A binder at this site on a bacterial hemerythrin-like domain-containing protein faced a mixed chemical problem. A loop rich in proline and glycine offered nonpolar rings and bare backbone, while the neighboring helices interspersed hydrophobic side chains with charges of both signs.

Target sequence: MAELSFVSLLDIHKVLKELFLQHQESLLDGDLTRGAERLEEFERNLLRHIRDEEDLLLPVYVRAGAIPGGPPVLFTGEHKRMQELLAGFKQTLSSLAQTPDGRKRGILWLLDRQATFKNLMEHHDLREANILYPALDRVTSEAERREILGRCGPGSR

Starting binder, a 64-residue minibinder: SSEEEERKKKIIKIMRILDKLYAYIMKKYDEVADDDDGDEDEVEILAKILDLIMDIIFALMKLL

Folding the sequences together gives this model.
Amino acid sequence: MAELSFVSLLDIHKVLKELFLQHQESLLDGDLTRGAERLEEFERNLLRHIRDEEDLLLPVYVRAGAIPGGPPVLFTGEHKRMQELLAGFKQTLSSLAQTPDGRKRGILWLLDRQATFKNLMEHHDLREANILYPALDRVTSEAERREILGRCGPGSR
Amino acid sequence: SSEEEERKKKIIKIMRILDKLYAYIMKKYDEVADDDDGDEDEVEILAKILDLIMDIIFALMKLL
């Protein structure tokens, strides 16, 4: 049997990355309706990941003490910035749907703005993979990991 | 080696300073962003500073 590890949560990062790519592909197709639907799907999955991290992981993570690059406020600050950027994308997409002229340029503008969000996501993912998840493994028993991971995400690996 | 361990200690010390700076800038960002009279240009500058600090921290991690 493979040992349980919080690193398994990186599979959620793959799902999030794919969902955001599908949103961007819809934008490239000029399909703003599908683009909006894909963004909502991405948002639902991101918010669940954020809630699991803040409600289930961070309270246990504090057992690890001070870790360079990993104060809890960095994680919650990144979560706040992600949500603020997402709200902006939703607003922009709604505006583009109401303005038929100039949509191609509007889509290019939105995609350019999304580069900042993708960079933030990558930094956040690296912080989780290199700091949060290994620290959680160090400060939990296998029984605790099974309990906590069983409560995260959709419930399957 | 003792020289390699001393280098790593210095990098960790720098990262801890950067963690404190990040938390300070984050607090300022939240204060300005939540203030109805807050300066939108200042919010943008603070956000850019936060991004740069994150890049430096991750670059330093690669040296450990």

All structures and binding outcomes described here were computer predictions, and none was measured. Each mutant was built on the running best and compared with it. Mutated residues always belonged to the binder, and their contact partners to the target.

The starting design could not be placed reliably on the target, so Met15, in the binder's first helix, had no assignable partner. Its truncation, p.Met15Ala, was predicted to be damaging. The mutant's placement was also uncertain, leaving no contacts to explain the decline.

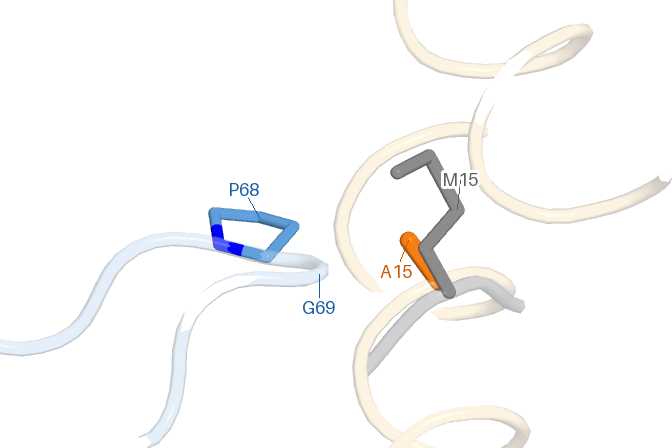
The p.Met15Ala site near target Pro68 and Gly69, with the old side chain gray, the new one orange and target residues blue. In every panel, a dashed line is a polar contact in that particular model; some don't hold up in repeat predictions, and the text doesn't count them.

The mutations p.Tyr29Leu and p.Phe58Met replaced an aromatic residue in each helix, neither with known contacts. Together they were predicted to be tolerated, with no real gain, and were not retained. Because the binding mode remained unresolved, this said little about either ring.

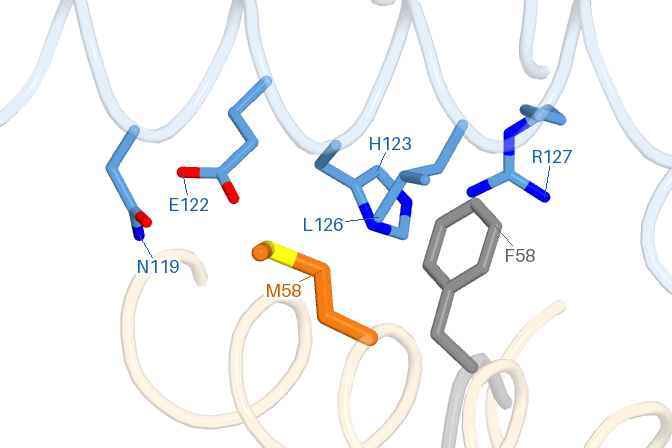
The p.Phe58Met site with target His123, Leu126 and Arg127.

Met26 in the first helix and Asp51 in the second, likewise without defined partners, were changed by p.Met26Val and p.Asp51Glu. The prediction for this pair was damaging. No dependable complex emerged, and the shorter hydrophobic side chain could not be separated from the longer acid as a cause.

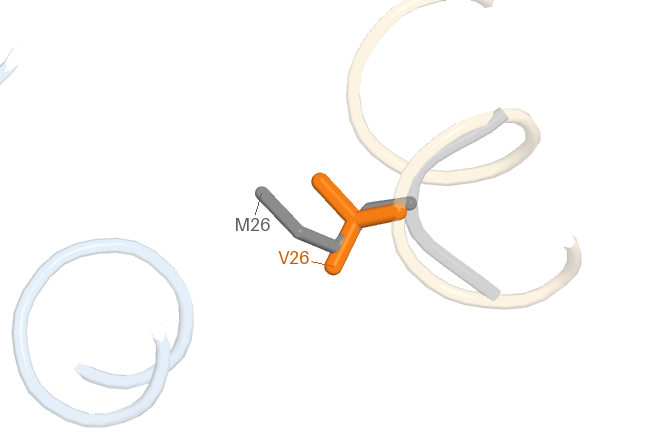
The p.Met26Val site, with the old binder laid onto the new pose and no target residue near enough to draw.

Combining p.Tyr22Ala with p.Met26Lys removed an aromatic ring and added a charge in the first helix, where contacts were still undefined. This mutant was predicted to be damaging. Its position on the target stayed doubtful, so the loss had no structural explanation.

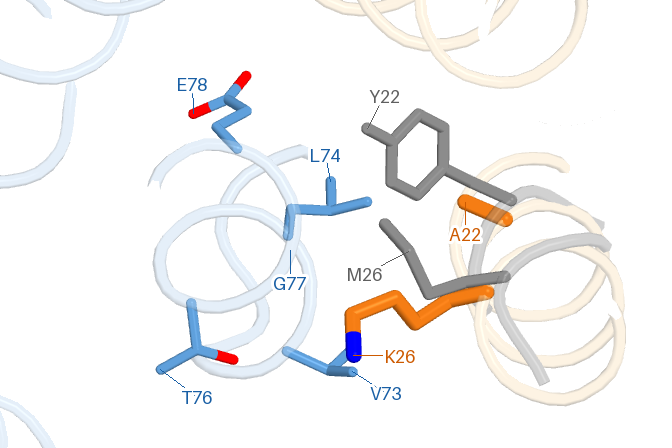
The p.Tyr22Ala and p.Met26Lys sites with target Val73, Leu74 and Gly77.

In the second helix, p.Val43Arg put a long, basic side chain in place of a valine with no established contact. Predicted to be advantageous, it became the running best. Arg43 only grazed target Glu84. Charge attraction may have helped orient the binder, although so marginal a contact hardly explained the gain.

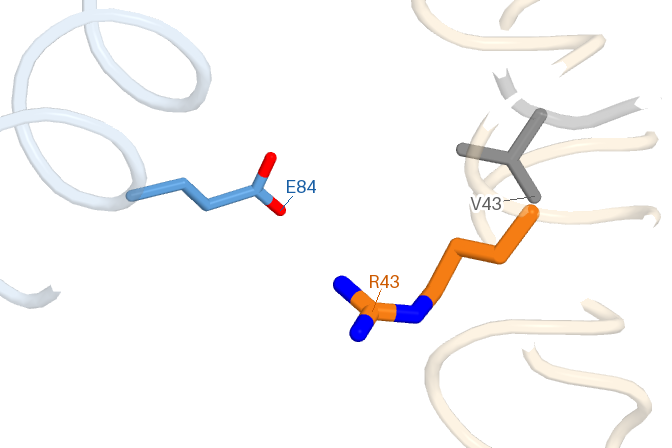
The p.Val43Arg site with target Glu84.

Ile57, in the second helix, rested against Gly69 of the target loop. Shortening it through p.Ile57Val was predicted to be damaging. Valine scarcely reached Gly69, while binder Met54 lost its contact with Leu120 and binder Asp55 its hydrogen bond to Asn119. Since glycine has no side chain to meet a partner halfway, the extra reach of isoleucine probably mattered.

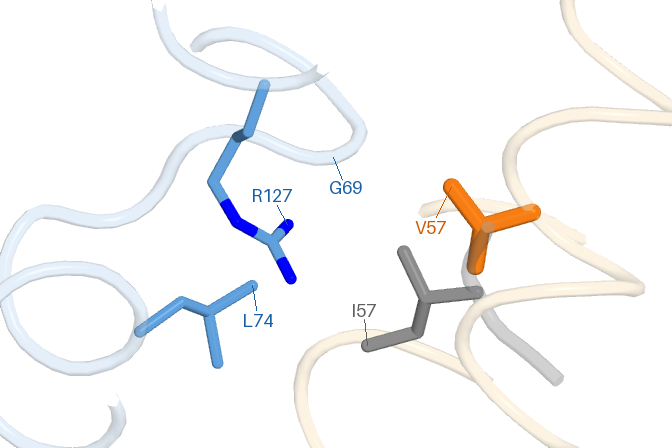
The p.Ile57Val site with target Gly69, Leu74 and Arg127.

The mutation p.Asp19Arg reversed the charge of a first-helix residue that hydrogen-bonded to the backbone of target Gly69 and lay against Pro71. It was predicted to be severely damaging, and the binder no longer docked convincingly. Aspartate can accept a hydrogen bond from a backbone amide at close range, a role that the long, hydrogen-donating arginine was unlikely to fill.

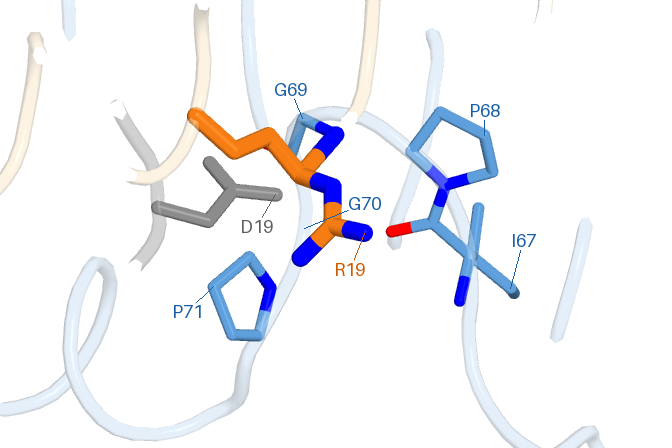
The p.Asp19Arg site with the target loop from Ile67 to Pro71.

Ala23 brushed target Val73, and Phe58 lay against target His123 and Leu126. Changing them together, with p.Ala23Ile and p.Phe58Met, was predicted to be highly damaging and left the binding mode uncertain. Crowding at position 23 and loss of the flat ring at 58 were both plausible causes. The earlier tolerance of Met58 came in a design without a defined interface and could not distinguish between them.

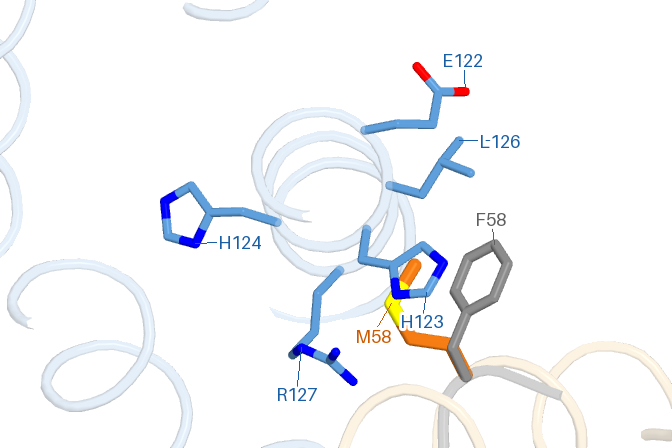
The p.Phe58Met site with target His123 and Leu126, the variant laid onto the earlier design's pose.

In the first helix, p.Lys27Glu altered a residue with no persistent target contact, and p.Tyr29Lys replaced a tyrosine that leaned on and hydrogen-bonded to target Glu84. The pair was predicted to be strongly advantageous, and both mutations joined Arg43 in the running best. Lys29 formed a salt bridge with Glu84, whereas Glu27 stayed out of the interface. Binder Ala47 lost contact with Arg81, and binder Asp55 stopped lying against His123. The new charge pair was an attractive explanation, but neither mutation was tested alone.

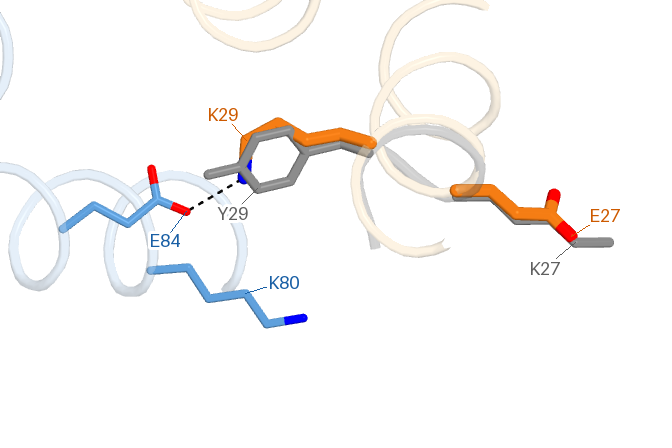
The p.Lys27Glu and p.Tyr29Lys sites with target Lys80 and Glu84.

Ile12, early in the first helix, sat against the ring of target Pro68. Its enlargement by p.Ile12Trp was predicted to be very damaging. Tryptophan still touched Pro68, and binder Asp19 gained a contact with that proline, so the contacts did not account for the loss. The rigid indole may have fitted poorly beside the loop.

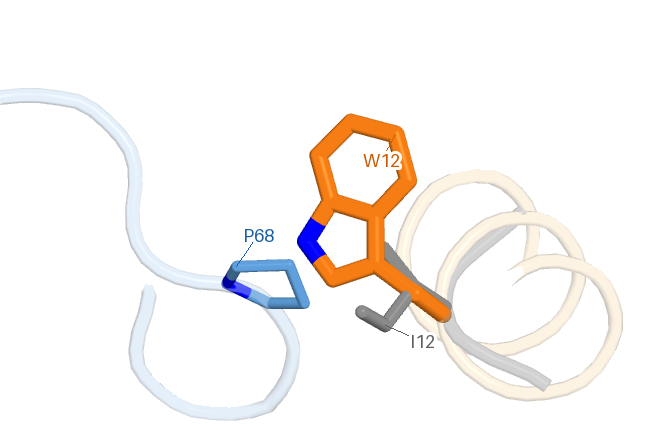
The p.Ile12Trp site with target Pro68.

The same isoleucine, contacting Pro68, was exchanged for a charged residue by p.Ile12Lys. The change was predicted to be tolerated, though without benefit, and Ile12 was kept. Lysine maintained the proline contact, presumably through its flexible hydrocarbon stem, which suggested that this position was more sensitive to bulk than to charge.

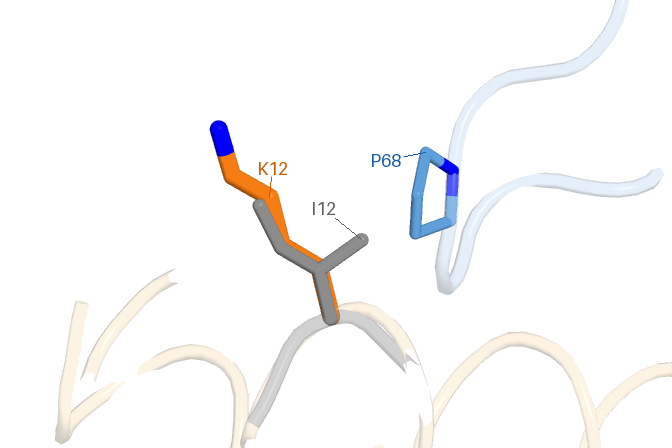
The p.Ile12Lys site with target Pro68.

Another mutant paired p.Ile12Met, at the Pro68 contact, with p.Met54Trp, at a second-helix residue touching target Leu74, Glu78 and Leu120. The predicted effect was severely damaging, and no trustworthy complex remained. Since position 12 had accepted a flexible lysine, crowding by Trp54 seemed the likelier cause, although it was not isolated.

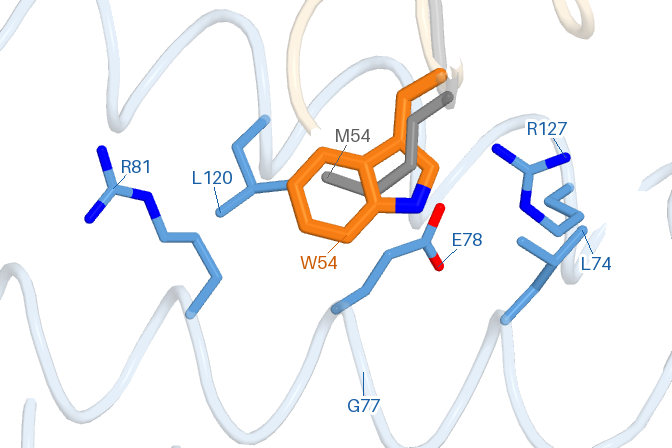
The p.Met54Trp site with target Leu74, Glu78, Leu120 and Arg127.

Tyr22 covered the target's hydrophobic Val73 and Leu74. Substitution by p.Tyr22Lys was predicted to be highly damaging, and the binder lost its defined placement. Lysine probably could not supply the ring's broad nonpolar face, and its charge would be costly to bury there. The earlier decline of the mutant containing Ala22 was compatible with a need for that face.

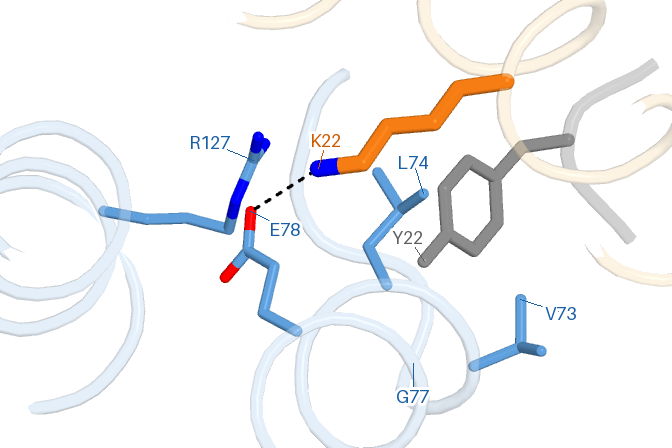
The p.Tyr22Lys site with target Val73 and Leu74.

Met15, which in the running best lay against target Pro68, was enlarged by p.Met15Trp. This was predicted to be strongly damaging. Trp15 found no lasting partner, binder Ile57 lost Gly69, and binder Met61 moved from Ile131 to Leu126. These changes suggested that the indole did not fit beside the loop and shifted the binder.

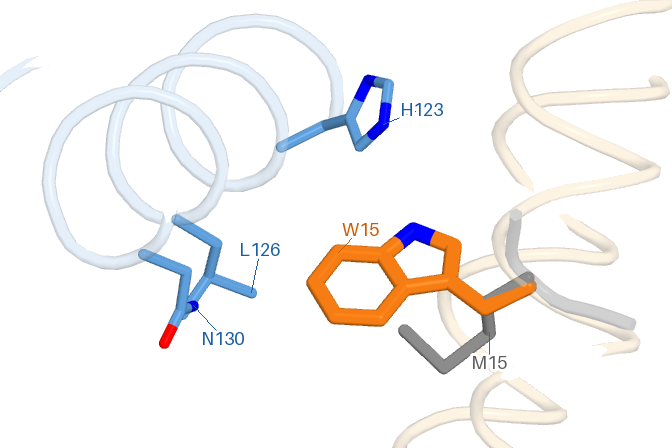
The p.Met15Trp site with target His123, Leu126 and Asn130, the old binder laid onto the new pose.

The combination of p.Met15Ala and p.Ile57Val trimmed the methionine contacting target Pro68 and the isoleucine contacting Gly69 and Leu74. Prediction marked it as severely damaging, with no reliable docking. Each mutation had been unfavorable alone in an earlier design, and together they likely removed too much nonpolar surface from around the loop.

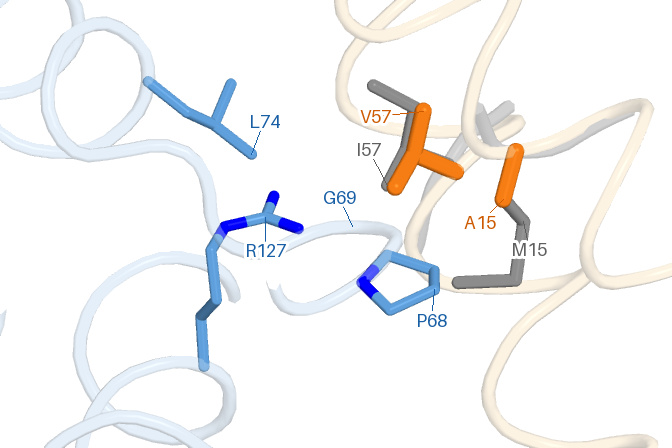
The p.Met15Ala and p.Ile57Val sites with target Pro68, Gly69 and Leu74.

The mutation p.Met54Ala cut back the side chain that touched target Leu74, Glu78 and Leu120. It was predicted to be advantageous and was carried into the running best. Ala54 gave up those contacts but made a hydrogen bond through its backbone to Arg127, and binder Ala47 regained Arg81. The smaller residue may have let the second helix settle closer, consistent with the poor result for the mutant containing Trp54.

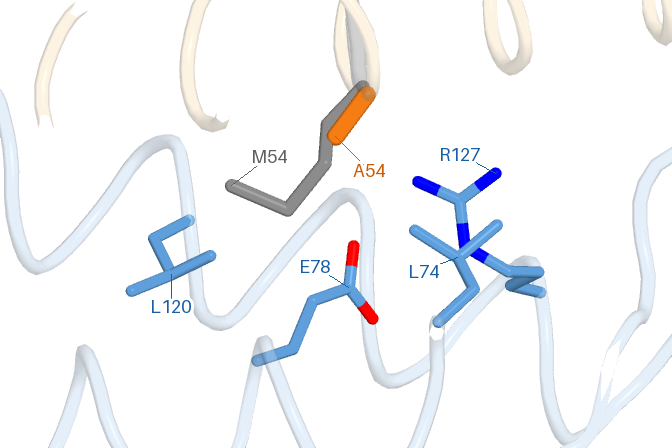
The p.Met54Ala site with target Leu74, Glu78, Leu120 and Arg127.

Asp19, bonded to the backbone of target Gly69 and touching Pro71, and Ala54, bonded to Arg127, were changed by p.Asp19Gln and p.Ala54Lys. This mutant was predicted to be very damaging. Gln19 preserved the loop contacts, while Lys54 lay against Glu78 and Leu120 without the Arg127 bond. Binder Arg16, Met26 and Asp51 lost close contact with Pro68, Val73 and Arg81, respectively. Renewed bulk at position 54 may have pushed the binder outward, but a cost from losing the charge of Asp19 could not be excluded.

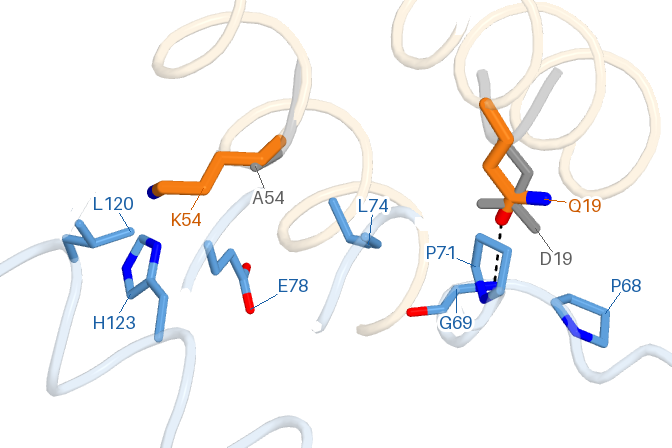
The p.Asp19Gln and p.Ala54Lys sites with target Gly69, Pro71, Glu78 and Leu120.

The best design overall carried p.Lys27Glu, p.Tyr29Lys, p.Val43Arg and p.Met54Ala. It was predicted to bind far better than the start, through a confidently modelled interface.

Final sequence: SSEEEERKKKIIKIMRILDKLYAYIMEKKDEVADDDDGDEDEREILAKILDLIADIIFALMKLL

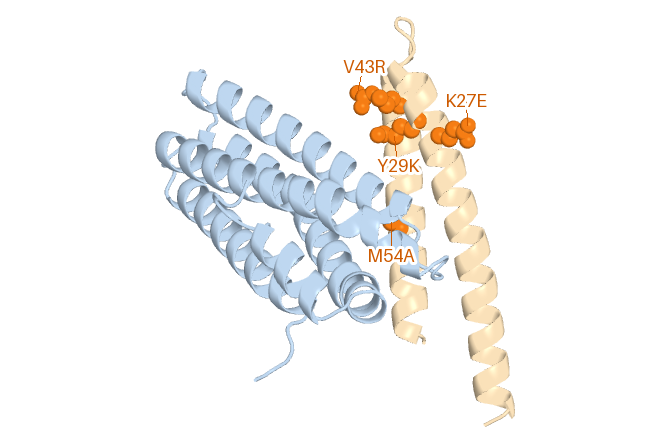
The final complex, with the target pale blue, the binder pale orange and side chains that differ from the start as orange spheres.

The predictions favored a binder that enclosed the target loop with moderately sized side chains: Ile12, Met15 and Arg16 against Pro68, Ile57 against Gly69 and Leu74, and a hydrogen-bond acceptor, Asp19, at the Gly69 backbone. On the target helices, they favored aromatic Tyr22 over Val73 and Leu74, and a small residue at position 54 whose backbone could meet Arg127. Further hydrophobic contacts, not tested singly, joined binder Met26 to Val73 and Gly77, Phe58 to His123 and Leu126, and Met61 to Ile131.

The favored design also matched the target's charges, pairing binder Lys29 with Glu84, Asp30 with Lys80, and Glu44 and Asp51 with Arg81, while Asp55 hydrogen-bonded to His123. Arg43 helped despite having no lasting contact in the final model. The predictions argued against tryptophan at 12 or 15, arginine at 19, lysine at 22, shortening of 15 or 57 and, more tentatively, long or bulky side chains at 54.